Mutating a minibinder against ThiS

The starting design was a 94-residue minibinder that lay against the thiamine biosynthesis protein ThiS, from Bacteroidota, using its second helix, its fourth strand and the loop between them.

Target: MLITVNSNKKEIEANSCLADVINNSVITGERGFAVAVNNKVIPKTNWEQYILNENDNILIIKASQGG

Starting binder: DIKVFNLRFEVKNGILRIRVYRSEDNVLLSSVVINLKDDDAVRNALKNVLRDVLGIKDEEYIDSQVQLILLAILFLAEDFGDGHFTFEKEIKAQ

Predicted structure:
């Protein structure tokens, strides 16, 4: 099925969860990220249970320490 | 006609700084400083940036983006113990 991650289209297996997509997109650790699906921020505790649908738009916001 | 903007958010000691850049050439269009403790002031400042600086007319979209930004700040703050972090968000406007 096709989804969008930060404006890039990505093909994933059906019934994939949000955590699987984030883990493939994050280089080191899971700290310093906020994730939204279709403009709704999903708490980190829900990433493993959030099942993605066709054409979901995922926004990964990476924060940096400091200015 | 779609315009693309990059908003840079810096949070330090409960103060939010917003810098707005035109993505095409990275020209700084606006810089705003807001105290995060004043919820109404923060929401209004974010709305005014989206409406007046970016020129967005869709009030439902503006409200959704304000909520998204505030929740992102809230969850990101949990990851930075000294309360000092930055993030960017791209926004498309008509």
């Amino acid at each position: 099925m096709l989804i969008t991650v930060n404006s890039n289209k990505k093909e994933i297996e059906a019934n994939s969860c949000l955590a699987d997509v984030i883990n493939n997109s994050v280089i080191t650790g899971e700290r310093g990220f906020a994730v939204a699906v279709n403009n709704k921020v999903i708490p980190k505790t829900n990433w493993e249970q959030y099942i993605l649908n066709e054409n979901d738009n995922i926004l990964i916001i990476k924060a940096s320490q400091g200015g | 006609d779609i315009k693309v903007f990059n908003l840079r958010f810096e949070v330090k000691n409960g103060i939010l700084r917003i810098r707005v850049y035109r993505s095409e050439d990275n020209v700084l269009l606006s810089s705003v400083v807001i105290n995060l403790k004043d919820d109404d002031a923060v929401r209004n400042a974010l709305k005014n940036v989206l409406r007046d600086v970016l020129g967005i007319k869709d009030e439902e979209y503006i409200d959704s983006q304000v909520q998204l930004i505030l929740l992102a700040i809230l969850f990101l703050a949990e990851d930075f113990g000294d309360g000092h972090f930055t993030f960017e968000k791209e926004i498309k406007a008509q």

The binder's helix met target N39, V41 and P43, with binder L76 covering target G32 to A34 and A63, and binder D79 forming a salt bridge to target K44. Binder H84 and T86 paired backbone to backbone with the target's tail at S64 and G66.

All structures and binding changes here were predicted, not measured. Each mutant was built on the best design so far, called the parent.

1. The first mutant changed F to L at position 80 and F to M at position 87. Both rings had touched target A63, with F80 also covering G32, S64 and Q65, and F87 reaching I61. Computed binding went down. Neither replacement reached target A63, suggesting that the rings filled this surface better.

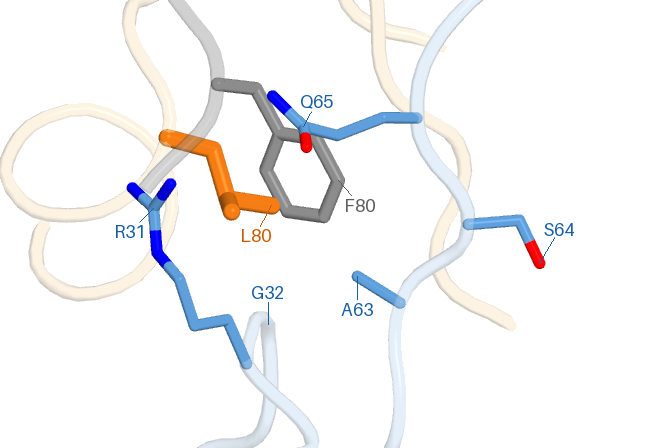
F to L at position 80 near target G32, A63 and Q65, with the old side chain gray, the new one orange and target residues blue. These views use one predicted model apiece and draw its polar contacts as dashes; the description keeps to bonds found in a majority of the models.

2. F to L at position 80 was paired with H to P at position 84, where histidine had bonded along target Q65 to G67. Computed binding fell. Leucine again missed target A63 and S64, and proline, a poor strand former, may have disturbed the pairing: binder T86 lost a backbone bond to target G66.

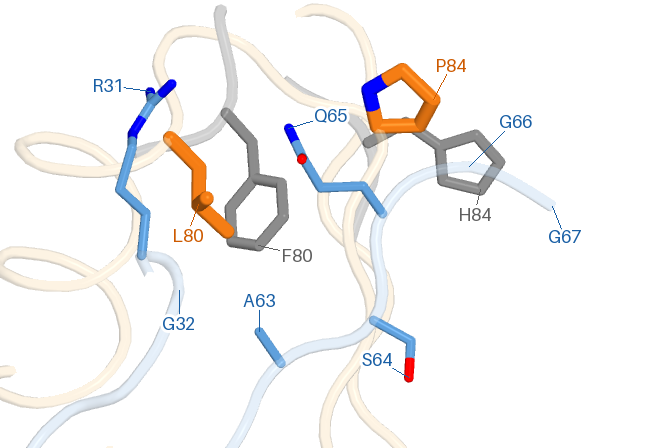
F to L at position 80 and H to P at position 84, beside target G32 and A63 to G67.

3. Next came F to Q at position 87, over target I61 and A63, and K to R at position 89, which had grazed target L59. Computed binding went down. No reliable pose emerged, so a polar glutamine mismatching the hydrophobic patch is only a guess.

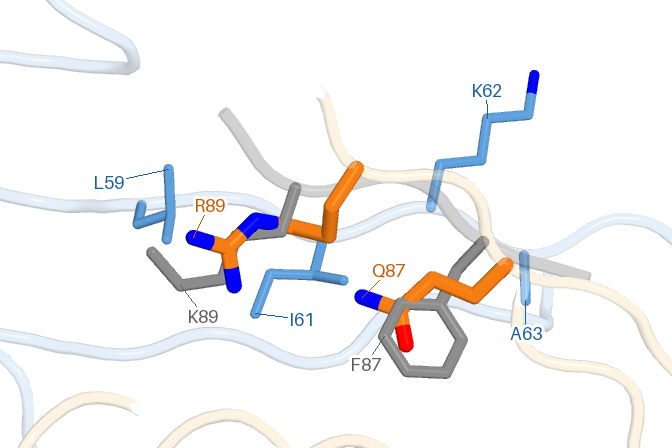
F to Q at position 87 and K to R at position 89, near target L59, I61 and A63.

4. This mutant combined E to D at position 10, which had brushed target G67, with D to K at position 82, which had hydrogen-bonded to target Q65. Computed binding dropped. Neither new residue held a contact, and several bonds to target G66 and G67 disappeared, which probably loosened the tail.

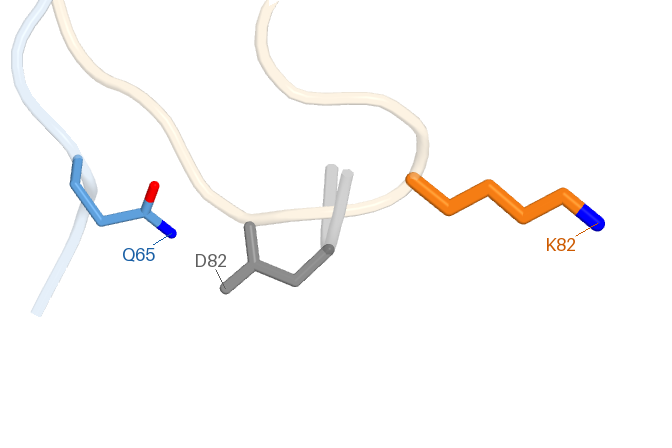
D to K at position 82, with target Q65.

5. A to I at position 72 came with E to L at position 88. The helix alanine had scarcely reached target A34, V41 and I61, and the glutamate had skimmed I61. Computed binding went up, making this the parent. I72 settled against target I61, plausibly filling a hydrophobic gap, and binder R8 gained a bond to target G67. L88 stayed peripheral but may also have contributed.

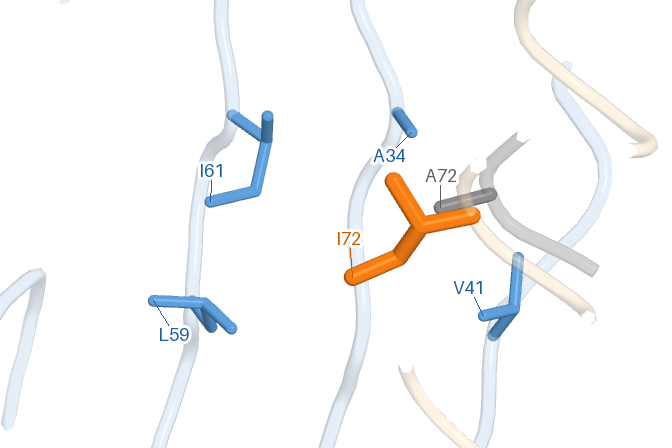
A to I at position 72, among target A34, V41 and I61.

6. F to L at position 80, the ring between target G32 and the tail, was combined with K to G at position 89, near target L59. Computed binding went down sharply. The pose was too uncertain to interpret, though glycine may have destabilized the strand on top of the lost ring.

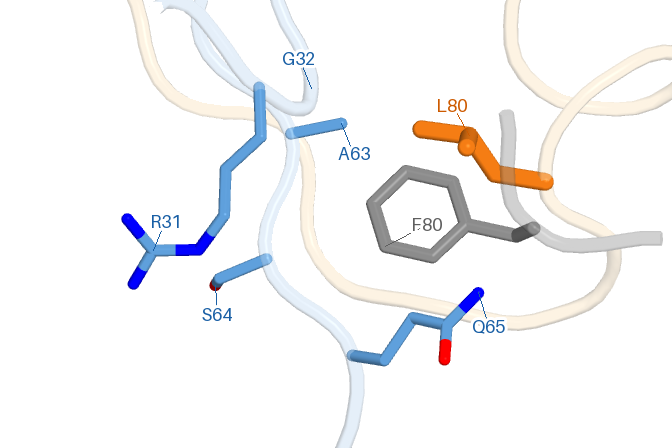
F to L at position 80, near target G32, A63 and Q65.

7. The mutations were L to I at position 71, which had rested on target V41, and K to R at position 89, at the edge of target L59. Computed binding rose, and both were kept. I71 retained its contact, R89 now leaned on target L59, and binder I72 reached target A34. Closer packing is a likely reason, and it hints that glutamine was the trouble in mutant 3.

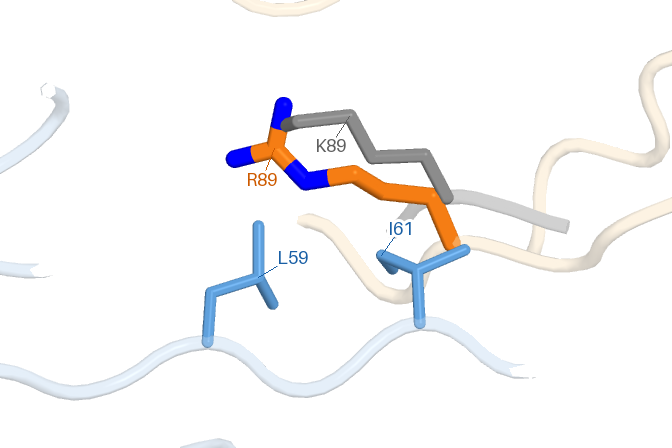
K to R at position 89, beside target L59 and I61.

8. F to L at position 85 and L to K at position 88 replaced strand residues in only light contact with the target's tail and I61, respectively. Computed binding fell steeply. Both contacts stayed light, but binder R8 and T86 lost bonds to target G67 and G66. The old side chains may have helped indirectly, by positioning the strand.

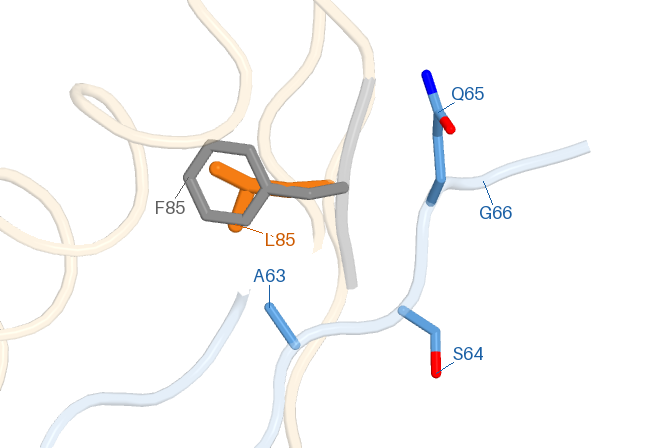
F to L at position 85, alongside target A63 to G66.

9. R to W at position 8 accompanied R to K at position 89. The first arginine had bonded to the target's G67 backbone, and the second had lain against target L59. Computed binding declined. W8 made no lasting contact, K89 moved to target I61, and binder H84 and T86 lost bonds to the tail, which R8 may have helped hold.

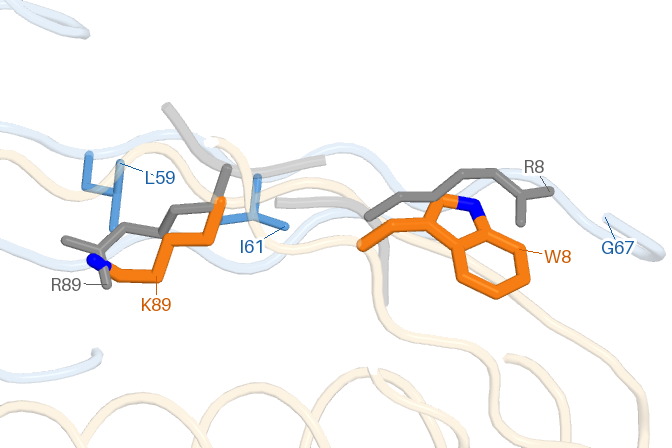
R to K at position 89 and R to W at position 8, with target L59, I61 and G67.

10. F to Y at position 87, over target I61 and A63, was tried with E to Q at position 90, which had no regular partner. Computed binding dropped a long way. No dependable pose was found, but the added hydroxyl may have suited that nonpolar patch poorly.

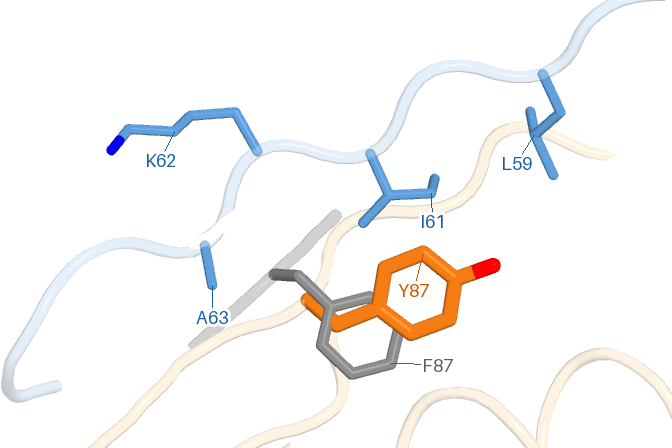
F to Y at position 87, laid onto the parent's pose near target I61 and A63.

11. This mutant changed T to S at position 86, paired with target S64 and G66, and R to H at position 89, against target L59. Computed binding went down. Serine kept the same hydrogen bonds, while histidine only grazed target L59 and I61, and binder Q65 lost its bond to target N39. Histidine's shorter reach or serine's weaker strand preference could be responsible.

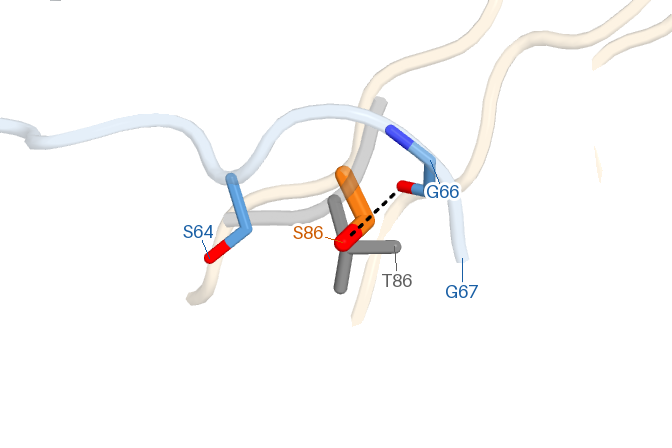
T to S at position 86, with target S64, G66 and G67.

12. On the helix, S to T at position 64 joined F to E at position 75. The serine had just reached target N39, and the ring had covered target V41 and P43. Computed binding went up, giving a new parent. T64 packed against target N39, while E75 kept V41 but lost P43. Threonine's extra methyl may have helped, though the contacts show no benefit from glutamate.

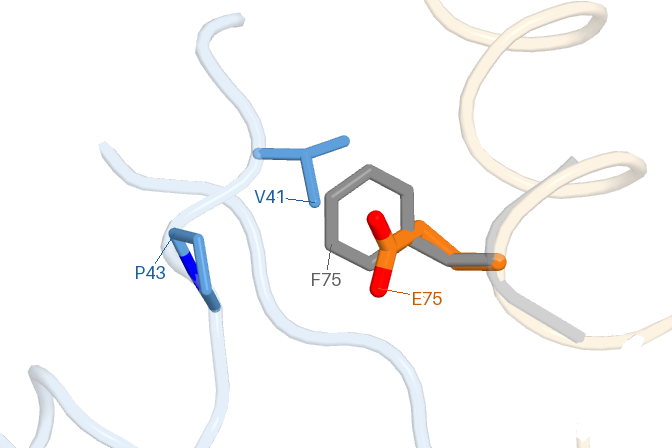
F to E at position 75, by target V41 and P43.

13. Q to D at position 65 and L to F at position 68 altered two partners of target N39, one hydrogen-bonding and one packing. Computed binding fell heavily, and the binder could not be placed with confidence. Aspartate may have been too short, or phenylalanine too bulky.

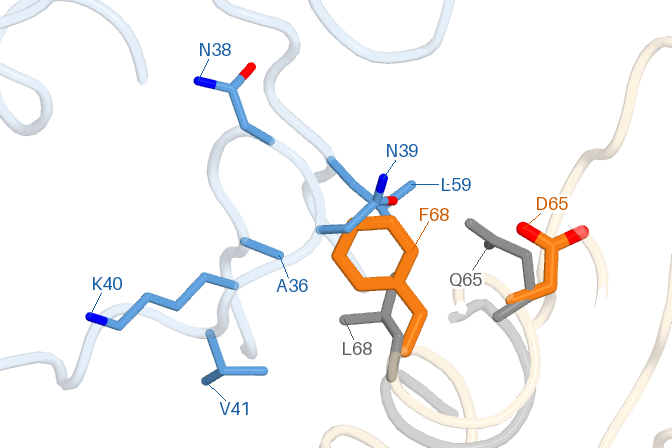
Q to D at position 65 and L to F at position 68, laid onto the parent's pose around target N39 and V41.

14. I to F at position 72, against target A34 and I61, came with T to R at position 86, opposite target S64 and G66. Computed binding went far down. The ring added target V35, A36 and V41, but R86 lost G66, and binder R8, E10 and H84 also lost tail contacts. Wider packing apparently did not compensate, and the ring may itself have crowded the interface.

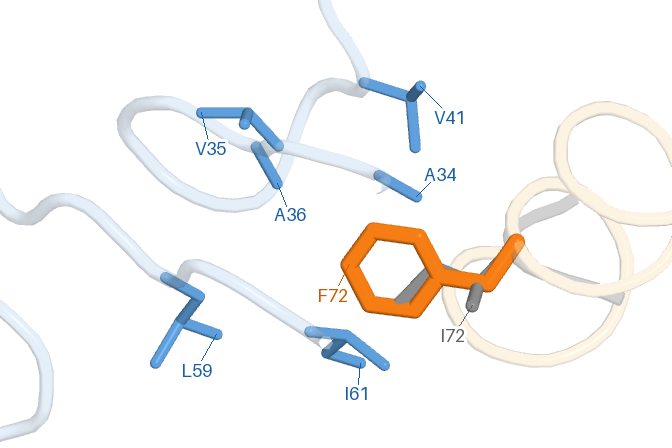
I to F at position 72, among target A34 to A36, V41 and I61.

15. D to V at position 82 replaced a hydrogen-bond partner of target Q65, and K to F at position 92 a faint contact with target S7. Computed binding dropped sharply. Neither replacement held a contact, and the binder shifted, meeting target N39 and V41 through E60 and Q67. As in mutant 4, losing the aspartate may have freed the loop.

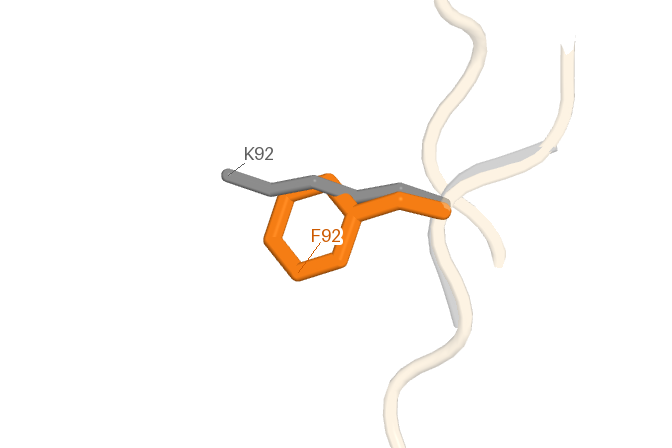
K to F at position 92, with the parent laid onto the new pose and no target residue near enough to draw.

16. T to Y at position 64, on target N39, was paired with F to Y at position 80, on target G32 and A63 to Q65. Computed binding went down a great deal. Y64 kept its contact, and Y80 bonded to the target's A63 backbone but left its S64. Binder Q65 lost target N39 and R89 lost L59, so the larger residues may have strained the fit.

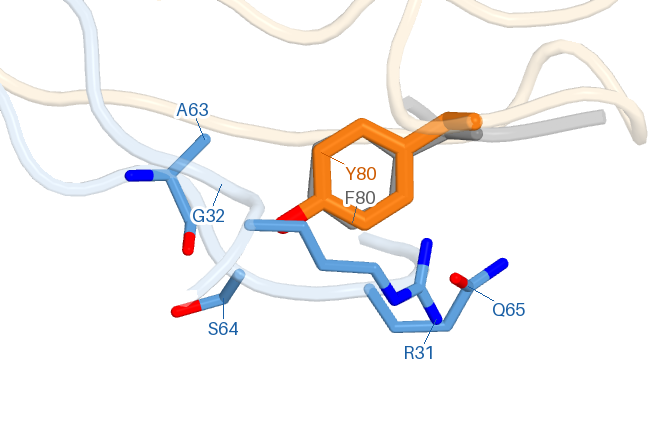
F to Y at position 80, near target G32 and A63 to Q65.

17. At the same sites, facing target N39 and the G32 patch, came T to E at position 64 and F to N at position 80. Computed binding fell steeply. E64 added a hydrogen bond to target N39, but N80 hardly touched the target, and binder D79, D82 and T86 lost contacts. Asparagine was probably too small and polar to replace the ring.

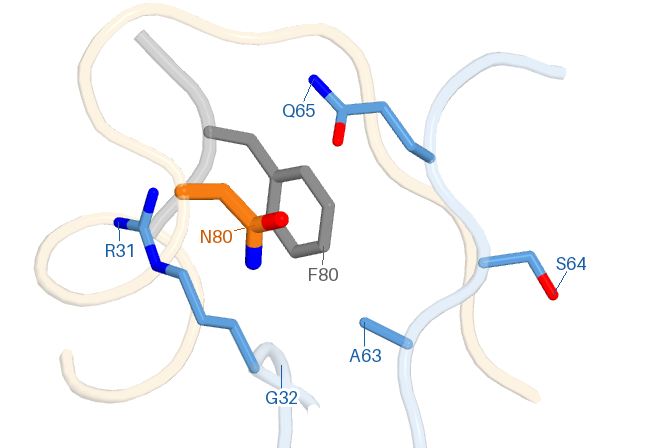
F to N at position 80, near target R31, G32, A63 and Q65.

Mutant 12 was the best overall, with computed binding far above the start. It carried the mutations of mutants 5, 7 and 12, giving binder T64, I71, I72, E75, L88 and R89.

Final binder: DIKVFNLRFEVKNGILRIRVYRSEDNVLLSSVVINLKDDDAVRNALKNVLRDVLGIKDEEYIDTQVQLILIIILELAEDFGDGHFTFLREIKAQ

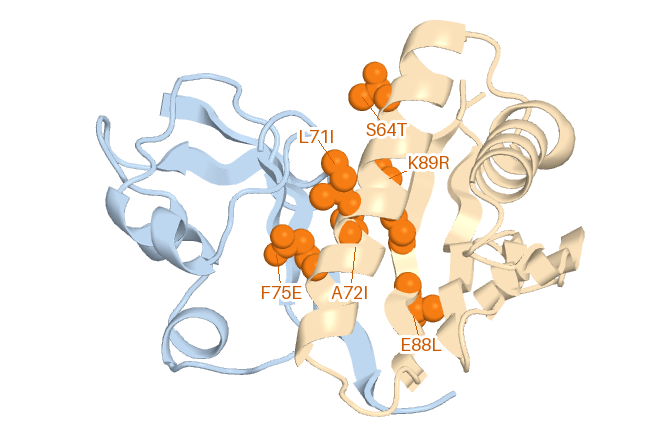
The final complex, with the target pale blue, the binder pale orange and side chains that differ from the start as orange spheres.

Because mutations came in pairs, preferences at single positions remain inferences. The predictions favor well-fitted packing over target G32, A34, L59, I61 and A63: isoleucine at binder position 72, phenylalanine at 80 and 87, and a long arginine at 89. They also favor holding the target's tail through the backbones of binder H84 and T86, supported by polar R8 and D82 and perhaps by F85. Around target N39 and V41, they favor moderately sized binder residues (T64, Q65, L68 and I71), with no ring needed at 75. Binder L76 and D79 sat in the interface but were never varied.

The predictions argue against polar replacements at binder positions 80 and 87, even tyrosine, against proline or glycine in the pairing strand, and against added bulk that comes at the expense of bonds to the target's tail.